The target was a colicin D immunity protein domain from the Chryseobacterium group, a small helical protein; immunity proteins of this family protect bacteria from the toxin colicin D.

Target sequence: MNITRRELINICNRFLDDKISKEEIIHFATSVMFDDEDKYECEDEIVEEILAQWDNVHTQSKINTNSIKLLRNALLKMEL

The starting design was an antibody Fv, with heavy chain HC and light chain LC, numbered sequentially along each chain.

Starting design, HC and LC: VH: EVKLEESGAELVRPGASVTLSCAASGYPFLFYPIHWVKQPPVGGLEWIGTLAPLLDSTAYNQNFKGRATLTADKSSSTAYMELRSLTSEDSAVYYCTRGTVMRDGGRYPYFLDYWGQGTSVTVSS VL: DIQMTQSPSSLSASLGGKVTITCQSSQDASQRIGWYQHKPGKGPRLLIHYASNLQPDIPSRFSGSGSGRDYSFSISNLEPEDTATYYCLQVGPNTYTFGAGTKLELK

Backbone model:
Amino acid sequence: MNITRRELINICNRFLDDKISKEEIIHFATSVMFDDEDKYECEDEIVEEILAQWDNVHTQSKINTNSIKLLRNALLKMEL
Amino acid sequence: EVKLEESGAELVRPGASVTLSCAASGYPFLFYPIHWVKQPPVGGLEWIGTLAPLLDSTAYNQNFKGRATLTADKSSSTAYMELRSLTSEDSAVYYCTRGTVMRDGGRYPYFLDYWGQGTSVTVSS
Amino acid sequence: DIQMTQSPSSLSASLGGKVTITCQSSQDASQRIGWYQHKPGKGPRLLIHYASNLQPDIPSRFSGSGSGRDYSFSISNLEPEDTATYYCLQVGPNTYTFGAGTKLELK
């Protein structure tokens, strides 16, 4: 599965709509970064940077409504 | 082209504070952390800390915790470092540098890939 | 925190020659080692990441190797522009440690 900016936008929207939790976002990021089963590909530097920050124990505490809105809006602007 | 433009030289008194700036261009500032590094006149480079603008998160070298504050202005793509309670040991060149990460099979190494030109800080009475 | 022991502290070498600089980490660094060139009046320049991967636009006469705790950096066919201080950097997820640096002078 190729992890794109569109997938991250979808994850952001689901978080903002209370469909997934912060812990589910972190688990997803960890699964992509430590992909033991070769389930994922990521060819986008921006996506890699975001996943790394979601996975980092020192930064993941800052996953909240404000940062997710900021991220989603920035990604949407880049995709347009 | 990625550029990090640092503020000009500072001459300050012991006990004062200084705020250094690092204006980024040529890449999407929001997504990459900014690090700060000290080069004293004698000795080697010392990492001060990092700020991730997306999450507004920071981490600091223990030697600077409580004296250094890293911030960013996302609208101007500018990172700042305030260093407080200055002594002559703080006289140094201070660099800002961009952090990045690459996926590597199961671990993501971090690098400091682009650097500013440095800001000289001289602490004198 | 990981400590980095970089050797030697200084080198003198002849044009066209080869030099080798080493870094030893206090713990397994898992190849999370970068090598930097630093010239006066300029910011450091990343030459090599992940122990052995050359950055774009860096000549192939620069090389790096190593694993575990022991890492090496070499410059072959030395040129006058190679006069600089060189640093290893251990990059952790949350901490960053430079070696003490090696001053390279060309005779």
């Amino acid at each position: 599965m190729n992890i794109t900016r569109r997938e991250l936008i979808n994850i952001c929207n689901r978080f903002l709509d209370d469909k997934i939790s912060k812990e589910e976002i972190i688990h997803f990021a960890t699964s992509v970064m430590f992909d033991d089963e070769d389930k994922y590909e990521c060819e986008d530097e921006i996506v890699e940077e975001i996943l790394a920050q979601w996975d980092n124990v020192h930064t993941q505490s800052k996953i909240n409504t404000n940062s997710i809105k900021l991220l989603r809006n920035a990604l949407l602007k880049m995709e347009l | 082209e990625v550029k990090l433009e640092e503020s000009g030289a500072e001459l300050v008194r012991p006990g004062a504070s200084v705020t250094l700036s690092c204006a980024a261009s040529g890449y999407p500032f929001l997504f990459y952390p900014i690090h700060w590094v000290k080069q004293p006149p004698v000795g080697g480079l010392e990492w001060i800390g990092t700020l991730a603008p997306l999450l507004d998160s920071t981490a600091y070298n223990q030697n600077f915790k409580g004296r250094a504050t890293l911030t960013a202005d996302k609208s101007s793509s500018t990172a700042y470092m305030e260093l407080r309670s200055l002594t002559s040991e703080d006289s140094a060149v201070y660099y800002c540098t961009r952090g990045t990460v690459m996926r590597d099979g199961g671990r993501y190494p971090y690098f400091l890939d682009y650097w500013g030109q440095g800001t000289s800080v001289t602490v004198s009475s | 925190d990981i400590q980095m022991t970089q050797s030697p502290s200084s080198l003198s070498a002849s044009l066209g020659g080869k030099v080798t600089i080493t870094c030893q980490s206090s713990q397994d660094a898992s190849q999370r080692i970068g090598w930097y060139q630093h010239k006066p009046g300029k910011g450091p320049r990343l030459l090599i990441h992940y122990a052995s991967n050359l950055q774009p636009d860096i000549p192939s006469r620069f090389s790096g190797s190593g694993s575990g705790r022991d890492y090496s950096f070499s410059i072959s066919n030395l040129e006058p522009e190679d006069t600089a201080t060189y640093y290893c950097l251990q990059v952790g997820p949350n901490t960053y440690t430079f070696g003490a640096g090696t001053k390279l002078e060309l005779k």

The structures were computed, and the verdicts on each variant came from predicted interface quality, not from measured affinity.

In the starting model, HC did most of the work. In CDR-H1, HC Phe31 sat among target Ile46, Ile50, Leu71, Ala74 and Met78, HC Leu30 lay against target Leu70, and HC Tyr32 reached target Glu45, Ile46 and Glu49. CDR-H2 placed HC Leu55 over target Gln53, Thr59 and Lys62. In CDR-H3, HC Thr100 and Val101 met the acidic helix around target Glu48 and Glu49, while HC Tyr108 covered target Met33. LC contributed mainly Asn94, which hydrogen-bonded to target His58.

### HC S57G with LC N94G

With S57G in HC and N94G in LC, affinity was predicted to be much lower, so the starting design stayed in place. HC Ser57, in CDR-H2, had rested on target Thr59, and LC Asn94, in CDR-L3, had hydrogen-bonded to target His58. Both glycines kept only marginal contact with that loop. The likely reason is that glycine has no side chain with which to replace either interaction. The two swaps came together, so the loss can't be divided between them.

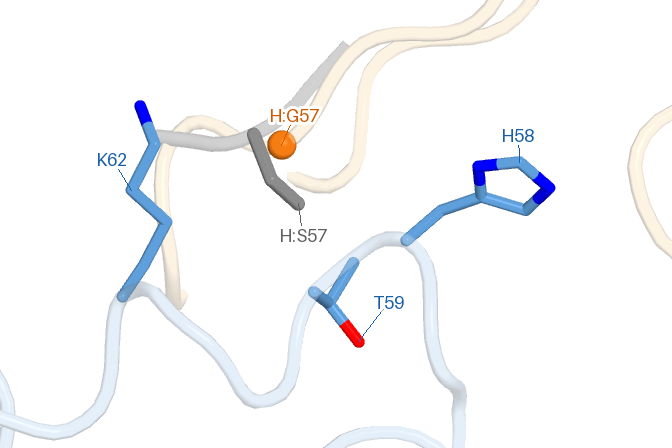
Close-up of HC S57G near target His58, Thr59 and Lys62, with the old side chain in gray, the new one in orange and the target's residues in blue. Here and below, any dashes link polar atoms that lie close in one sampled model; some don't hold up in repeat predictions, and the text doesn't count them.

### HC G99A

Put simply, G99A was predicted to make the binder hold the target more tightly, and it was carried forward. HC residue 99 sits early in CDR-H3, at the margin of the interface. Both glycine and alanine came only loosely near target Glu49, and HC Phe31 even lost its contact with target Ala74. The contacts therefore don't explain the gain. Alanine generally leaves a backbone less flexible than glycine does, so a steadier loop is one possibility.

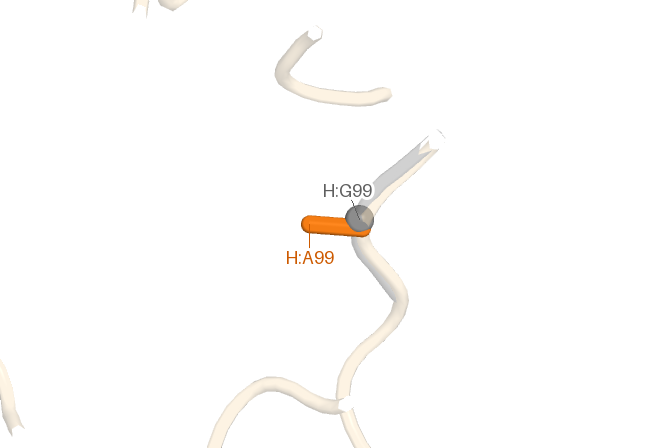
Close-up of HC G99A in CDR-H3, where no target residue lies close enough to be drawn.

### HC Y32R

The interface after Y32R was plausibly much less stable by prediction, and the swap was dropped. In the best design so far, HC Tyr32 lay against target Ile46 and Glu49. Arginine formed a salt bridge with target Glu45 and still touched Glu49, but the contact with Ile46 was gone, as was the hydrogen bond from neighbouring HC Thr100 to Glu49. The new charge pair apparently did not make up for the lost aromatic ring, which could serve both a greasy and a polar neighbour.

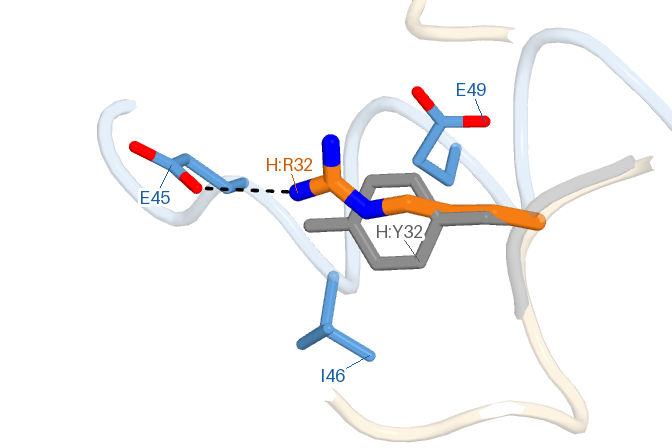
Close-up of HC Y32R near target Glu45, Ile46 and Glu49.

### HC T100R

Under the T100R variant, the predicted interaction with the target was essentially unaffected, so the best design so far was kept. HC Thr100, in CDR-H3, had hydrogen-bonded to target Glu49. Arginine gave that up for a salt bridge with target Glu45, and HC Tyr32 also gained a hydrogen bond to Glu45. Positive charge suits this acidic patch, but here it seems to have replaced one good interaction with another rather than adding to the total.

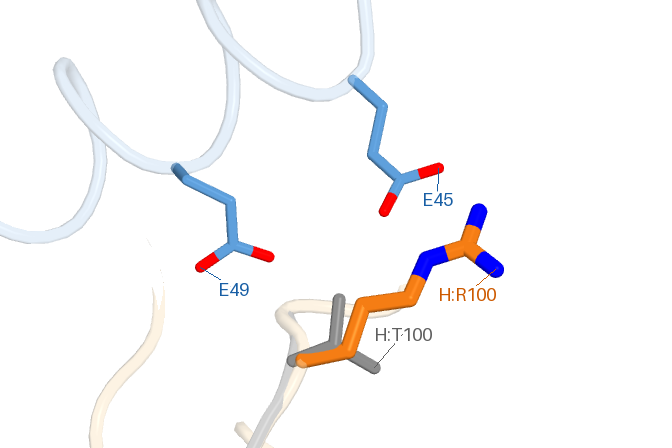
Close-up of HC T100R near target Glu45 and Glu49.

### HC Y32R with HC V101F

Model output for Y32R plus V101F was strongly impaired predicted binding, and neither swap was kept. HC Val101 had fitted against target Glu48, Glu49 and Ala52, with its backbone hydrogen-bonded to Glu49. In the variant, neither new side chain could be placed reliably, so there were no dependable new contacts to read. Phenylalanine is much bulkier than valine and may not have fitted, but Y32R had already fared badly alone, so this variant says little about V101F itself.

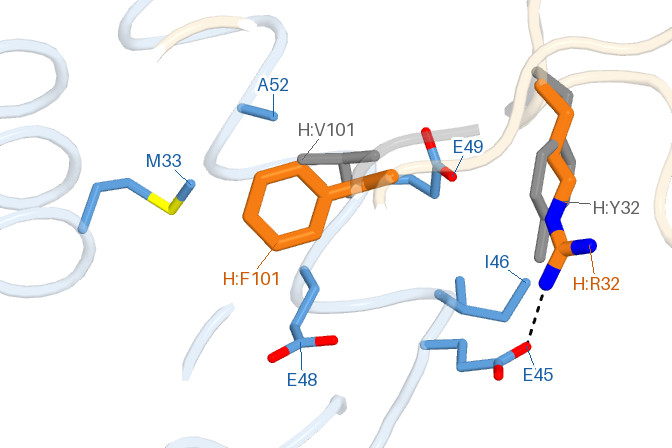
Close-up of HC Y32R and V101F near target Met33, Glu45, Ile46, Glu48, Glu49 and Ala52.

### HC P33Q with HC T100F

With P33Q and T100F in HC, affinity was predicted to be lower, and the best design so far stood. HC Pro33 had only skimmed target Glu49 and Gln53, and glutamine made no lasting contact at all. At HC 100, phenylalanine lost threonine's hydrogen bond to target Glu49 and merely grazed the two glutamates. An uncharged aromatic ring probably has little to offer such an acidic patch. The variant does not show how much each swap cost.

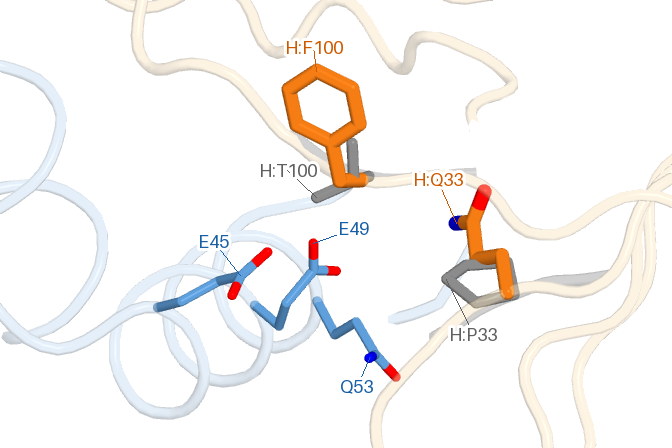
Close-up of HC P33Q and T100F near target Glu45, Glu49 and Gln53.

### HC F31P with HC P33I and HC Y108L

Put simply, F31P, P33I and Y108L together were predicted to make the binder hold on far less tightly, and all three were left behind. HC Phe31 had filled a greasy groove between target Ile46, Ile50, Leu71 and Met78. Proline kept Ile46 and Met78 but lost the other two, probably because it is smaller. Isoleucine at HC 33 gained contact with target Gln53, and leucine at HC 108 stayed on target Met33. The shrunken contact at HC 31 is the clearest change, though the combination doesn't prove it decisive.

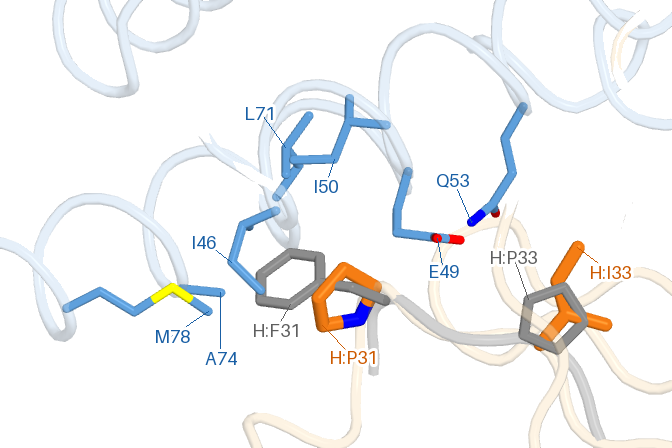
Close-up of HC F31P and P33I near target Ile46, Glu49, Ile50, Gln53, Leu71, Ala74 and Met78.

### HC S57A with HC T100G and HC Y110F

The interface carrying S57A, T100G and Y110F was plausibly less stable by prediction, and the set was not adopted. HC Ala57 kept serine's contact with target Thr59, and HC Phe110 settled on target Ala52, which tyrosine had only brushed. At HC 100, however, glycine lost the hydrogen bond to target Glu49. That loss is a reasonable suspect, since glycine has no side chain to make the bond, but the three swaps were not separated.

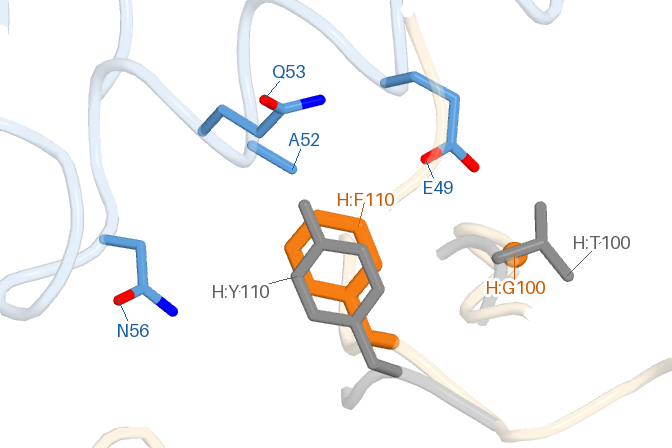
Close-up of HC T100G and Y110F near target Glu49, Ala52, Gln53 and Asn56.

### HC L30V

Under the L30V variant, the predicted interaction was strongly disfavoured, and leucine stayed. HC Leu30, in CDR-H1, had lain against target Leu70. Valine lost that contact and only grazed target Ala74. HC Phe31 and Tyr32 picked up extra contacts, yet these did not rescue the prediction. Valine is shorter than leucine, so it probably fell short of the greasy surface it needed to cover.

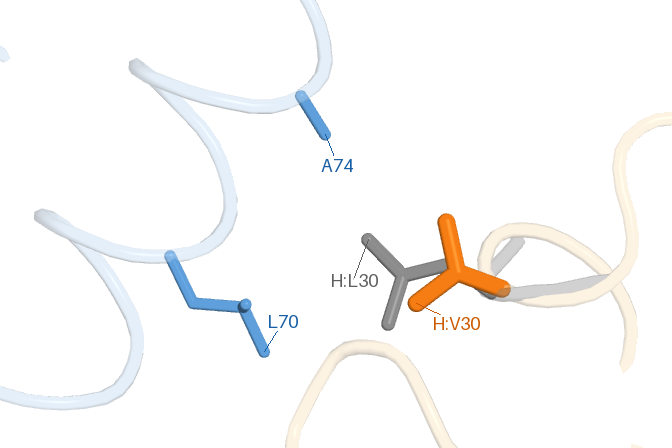
Close-up of HC L30V near target Leu70 and Ala74.

### HC Y32Q with HC T100S and HC R103K

Model output for Y32Q, T100S and R103K was strongly impaired predicted binding, and the best design so far was unchanged. HC Gln32 kept target Glu49 but lost Ile46. HC Ser100 no longer hydrogen-bonded to Glu49. HC Lys103, by contrast, preserved arginine's salt bridge with target Glu48 and added a hydrogen bond to the backbone of target Cys42. Glutamine has no aromatic ring, which may have mattered most, but the blame remains shared.

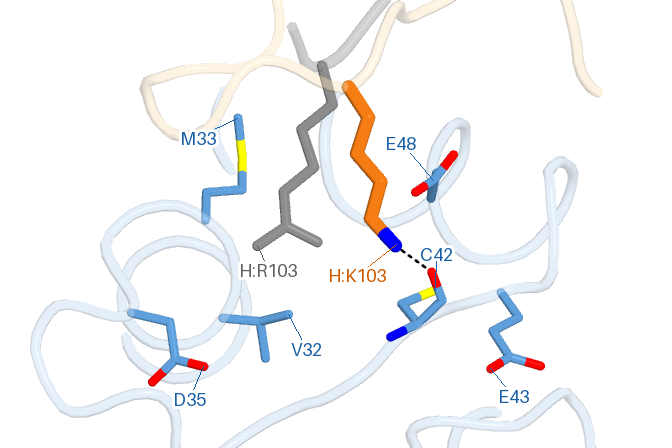
Close-up of HC R103K near target Val32, Met33, Asp35, Cys42, Glu43 and Glu48.

### HC T100K with LC N94A

With T100K in HC and N94A in LC, affinity was predicted to be higher, and both were carried forward. HC Lys100 exchanged threonine's hydrogen bond to target Glu49 for a salt bridge with target Glu45. LC Ala94 lost asparagine's hydrogen bond to target His58 but still rested against it. Lysine's charge suits the acidic patch, yet the similar T100R had made no difference, so the gain can't be credited to charge alone, or to either swap.

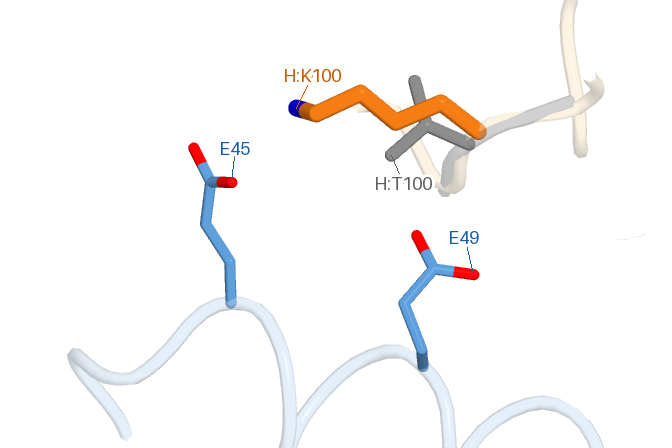
Close-up of HC T100K near target Glu45 and Glu49.

### HC F31Y with HC Y110R

Put simply, F31Y and Y110R together were predicted to leave the binder holding the target about as tightly as before, so neither was adopted. HC Tyr31 kept target Ile46, Ile50 and Met78 but lost Leu71 and Ala74. HC Arg110 gave up target Ala52 for a salt bridge with target Glu49. Tyrosine retains the aromatic ring, which may be why the groove tolerated it, although a gain at one position could have hidden a loss at the other.

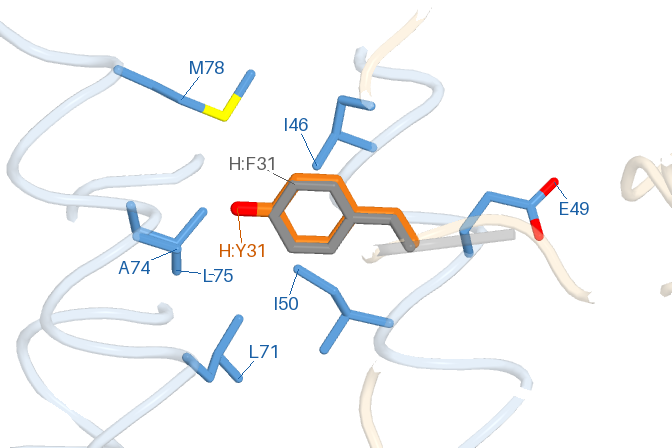
Close-up of HC F31Y near target Ile46, Glu49, Ile50, Leu71, Ala74, Leu75 and Met78.

### HC F31N

The interface after F31N was plausibly much less stable by prediction, and phenylalanine stayed. It had touched target Ile46, Ile50, Leu71, Ala74 and Met78, with a backbone hydrogen bond to target Gln53. The model could not settle on a position for asparagine. A small, polar side chain is a poor match for a greasy groove, and as this was a lone swap, the predicted loss belongs to it.

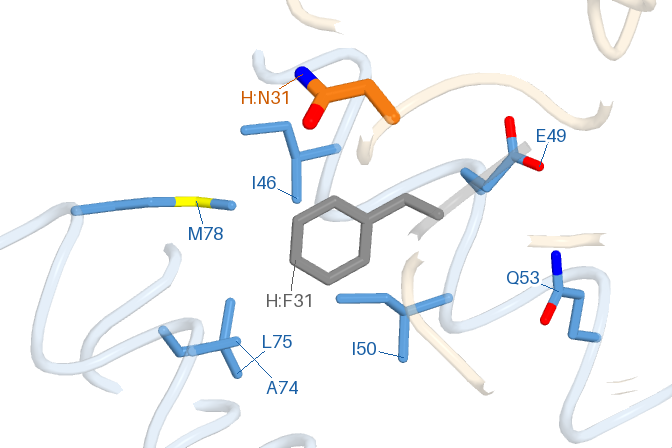
Close-up of HC F31N near target Ile46, Glu49, Ile50, Gln53, Ala74, Leu75 and Met78.

### HC S57A with HC P109A and HC Y110F

Under the variant with S57A, P109A and Y110F, the predicted interaction was favoured, and all three were carried forward. HC Ala57 stayed on target Thr59 and HC Phe110 on target Ala52, while HC 109 touched nothing before or after. Nearby, HC Tyr108 gained target Phe34 and HC Leu54 gained Ile50, though other contacts were lost. Small shifts in the loops may lie behind the gain, but the contacts don't settle which swap mattered.

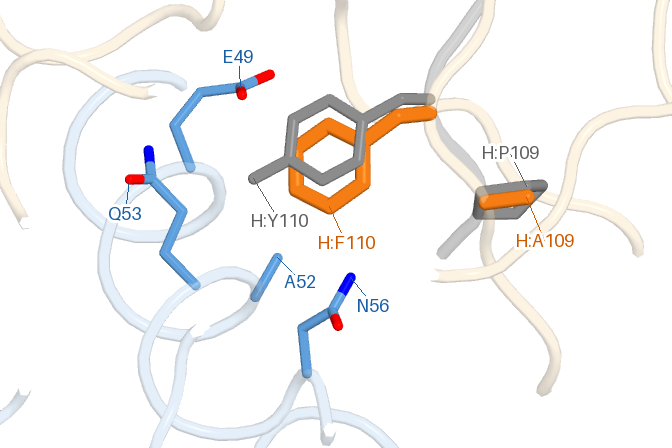
Close-up of HC P109A and Y110F near target Glu49, Ala52, Gln53 and Asn56.

### HC L55E with HC A99H

Model output for L55E plus A99H was impaired predicted binding, and neither was kept. HC Leu55 had covered target Gln53, Thr59 and Lys62. Glutamate held on to Gln53 and Lys62 but lost Thr59, and HC His99 grazed target Glu49 just as alanine had. Even with a lysine nearby, a charged side chain may have been a poor substitute for leucine's greasy surface, though A99H could share the blame.

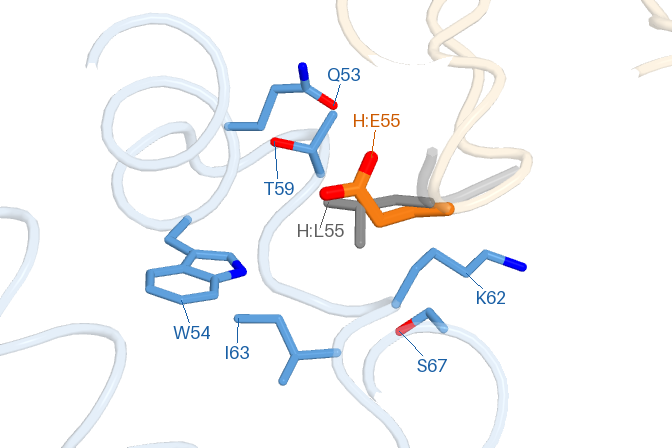
Close-up of HC L55E near target Gln53, Trp54, Thr59, Lys62, Ile63 and Ser67.

### The final design

The best design overall carried S57A, G99A, T100K, P109A and Y110F in HC and N94A in LC, and was predicted to bind far better than the starting design.

Final design, HC and LC: VH: EVKLEESGAELVRPGASVTLSCAASGYPFLFYPIHWVKQPPVGGLEWIGTLAPLLDATAYNQNFKGRATLTADKSSSTAYMELRSLTSEDSAVYYCTRAKVMRDGGRYAFFLDYWGQGTSVTVSS VL: DIQMTQSPSSLSASLGGKVTITCQSSQDASQRIGWYQHKPGKGPRLLIHYASNLQPDIPSRFSGSGSGRDYSFSISNLEPEDTATYYCLQVGPATYTFGAGTKLELK

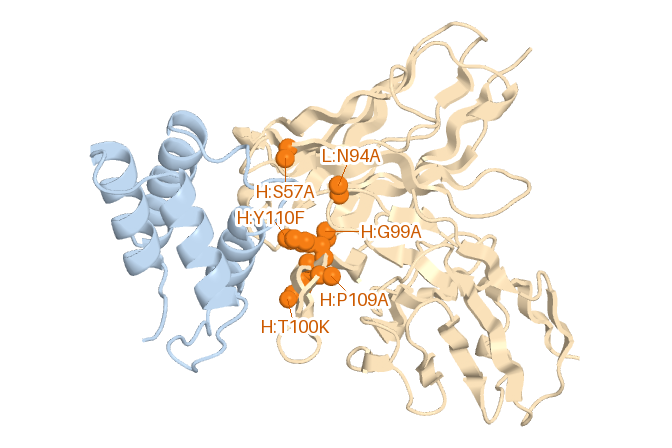
The whole final complex, with the target in pale blue, the binder in pale orange and the side chains that differ from the start shown as orange spheres.

### What this target wants from a binder

The predictions favor a greasy, aromatic anchor at HC 31, set among target Ile46, Ile50 and Met78. Phenylalanine served best, tyrosine was tolerated alongside another swap, and asparagine failed alone. HC 30 wants leucine's full length against target Leu70. HC 32 wants tyrosine, since arginine failed alone even with a salt bridge.

HC 100 faces target Glu45 and Glu49. Lysine and arginine both suited it, though only lysine appeared in an improved design, and there with a partner. Glycine, serine and phenylalanine all appeared in weaker combinations. HC 55 probably prefers leucine to glutamate, and alanine at HC 99 was better than glycine.

Alanine was acceptable at HC 57 and LC 94, where paired glycines did badly. Phenylalanine at HC 110 can cover target Ala52, but it appeared in both a better and a worse set. Above all, the predictions advise against trading the greasy contacts of CDR-H1 for polar or shorter side chains, even when a new charge pair looks attractive.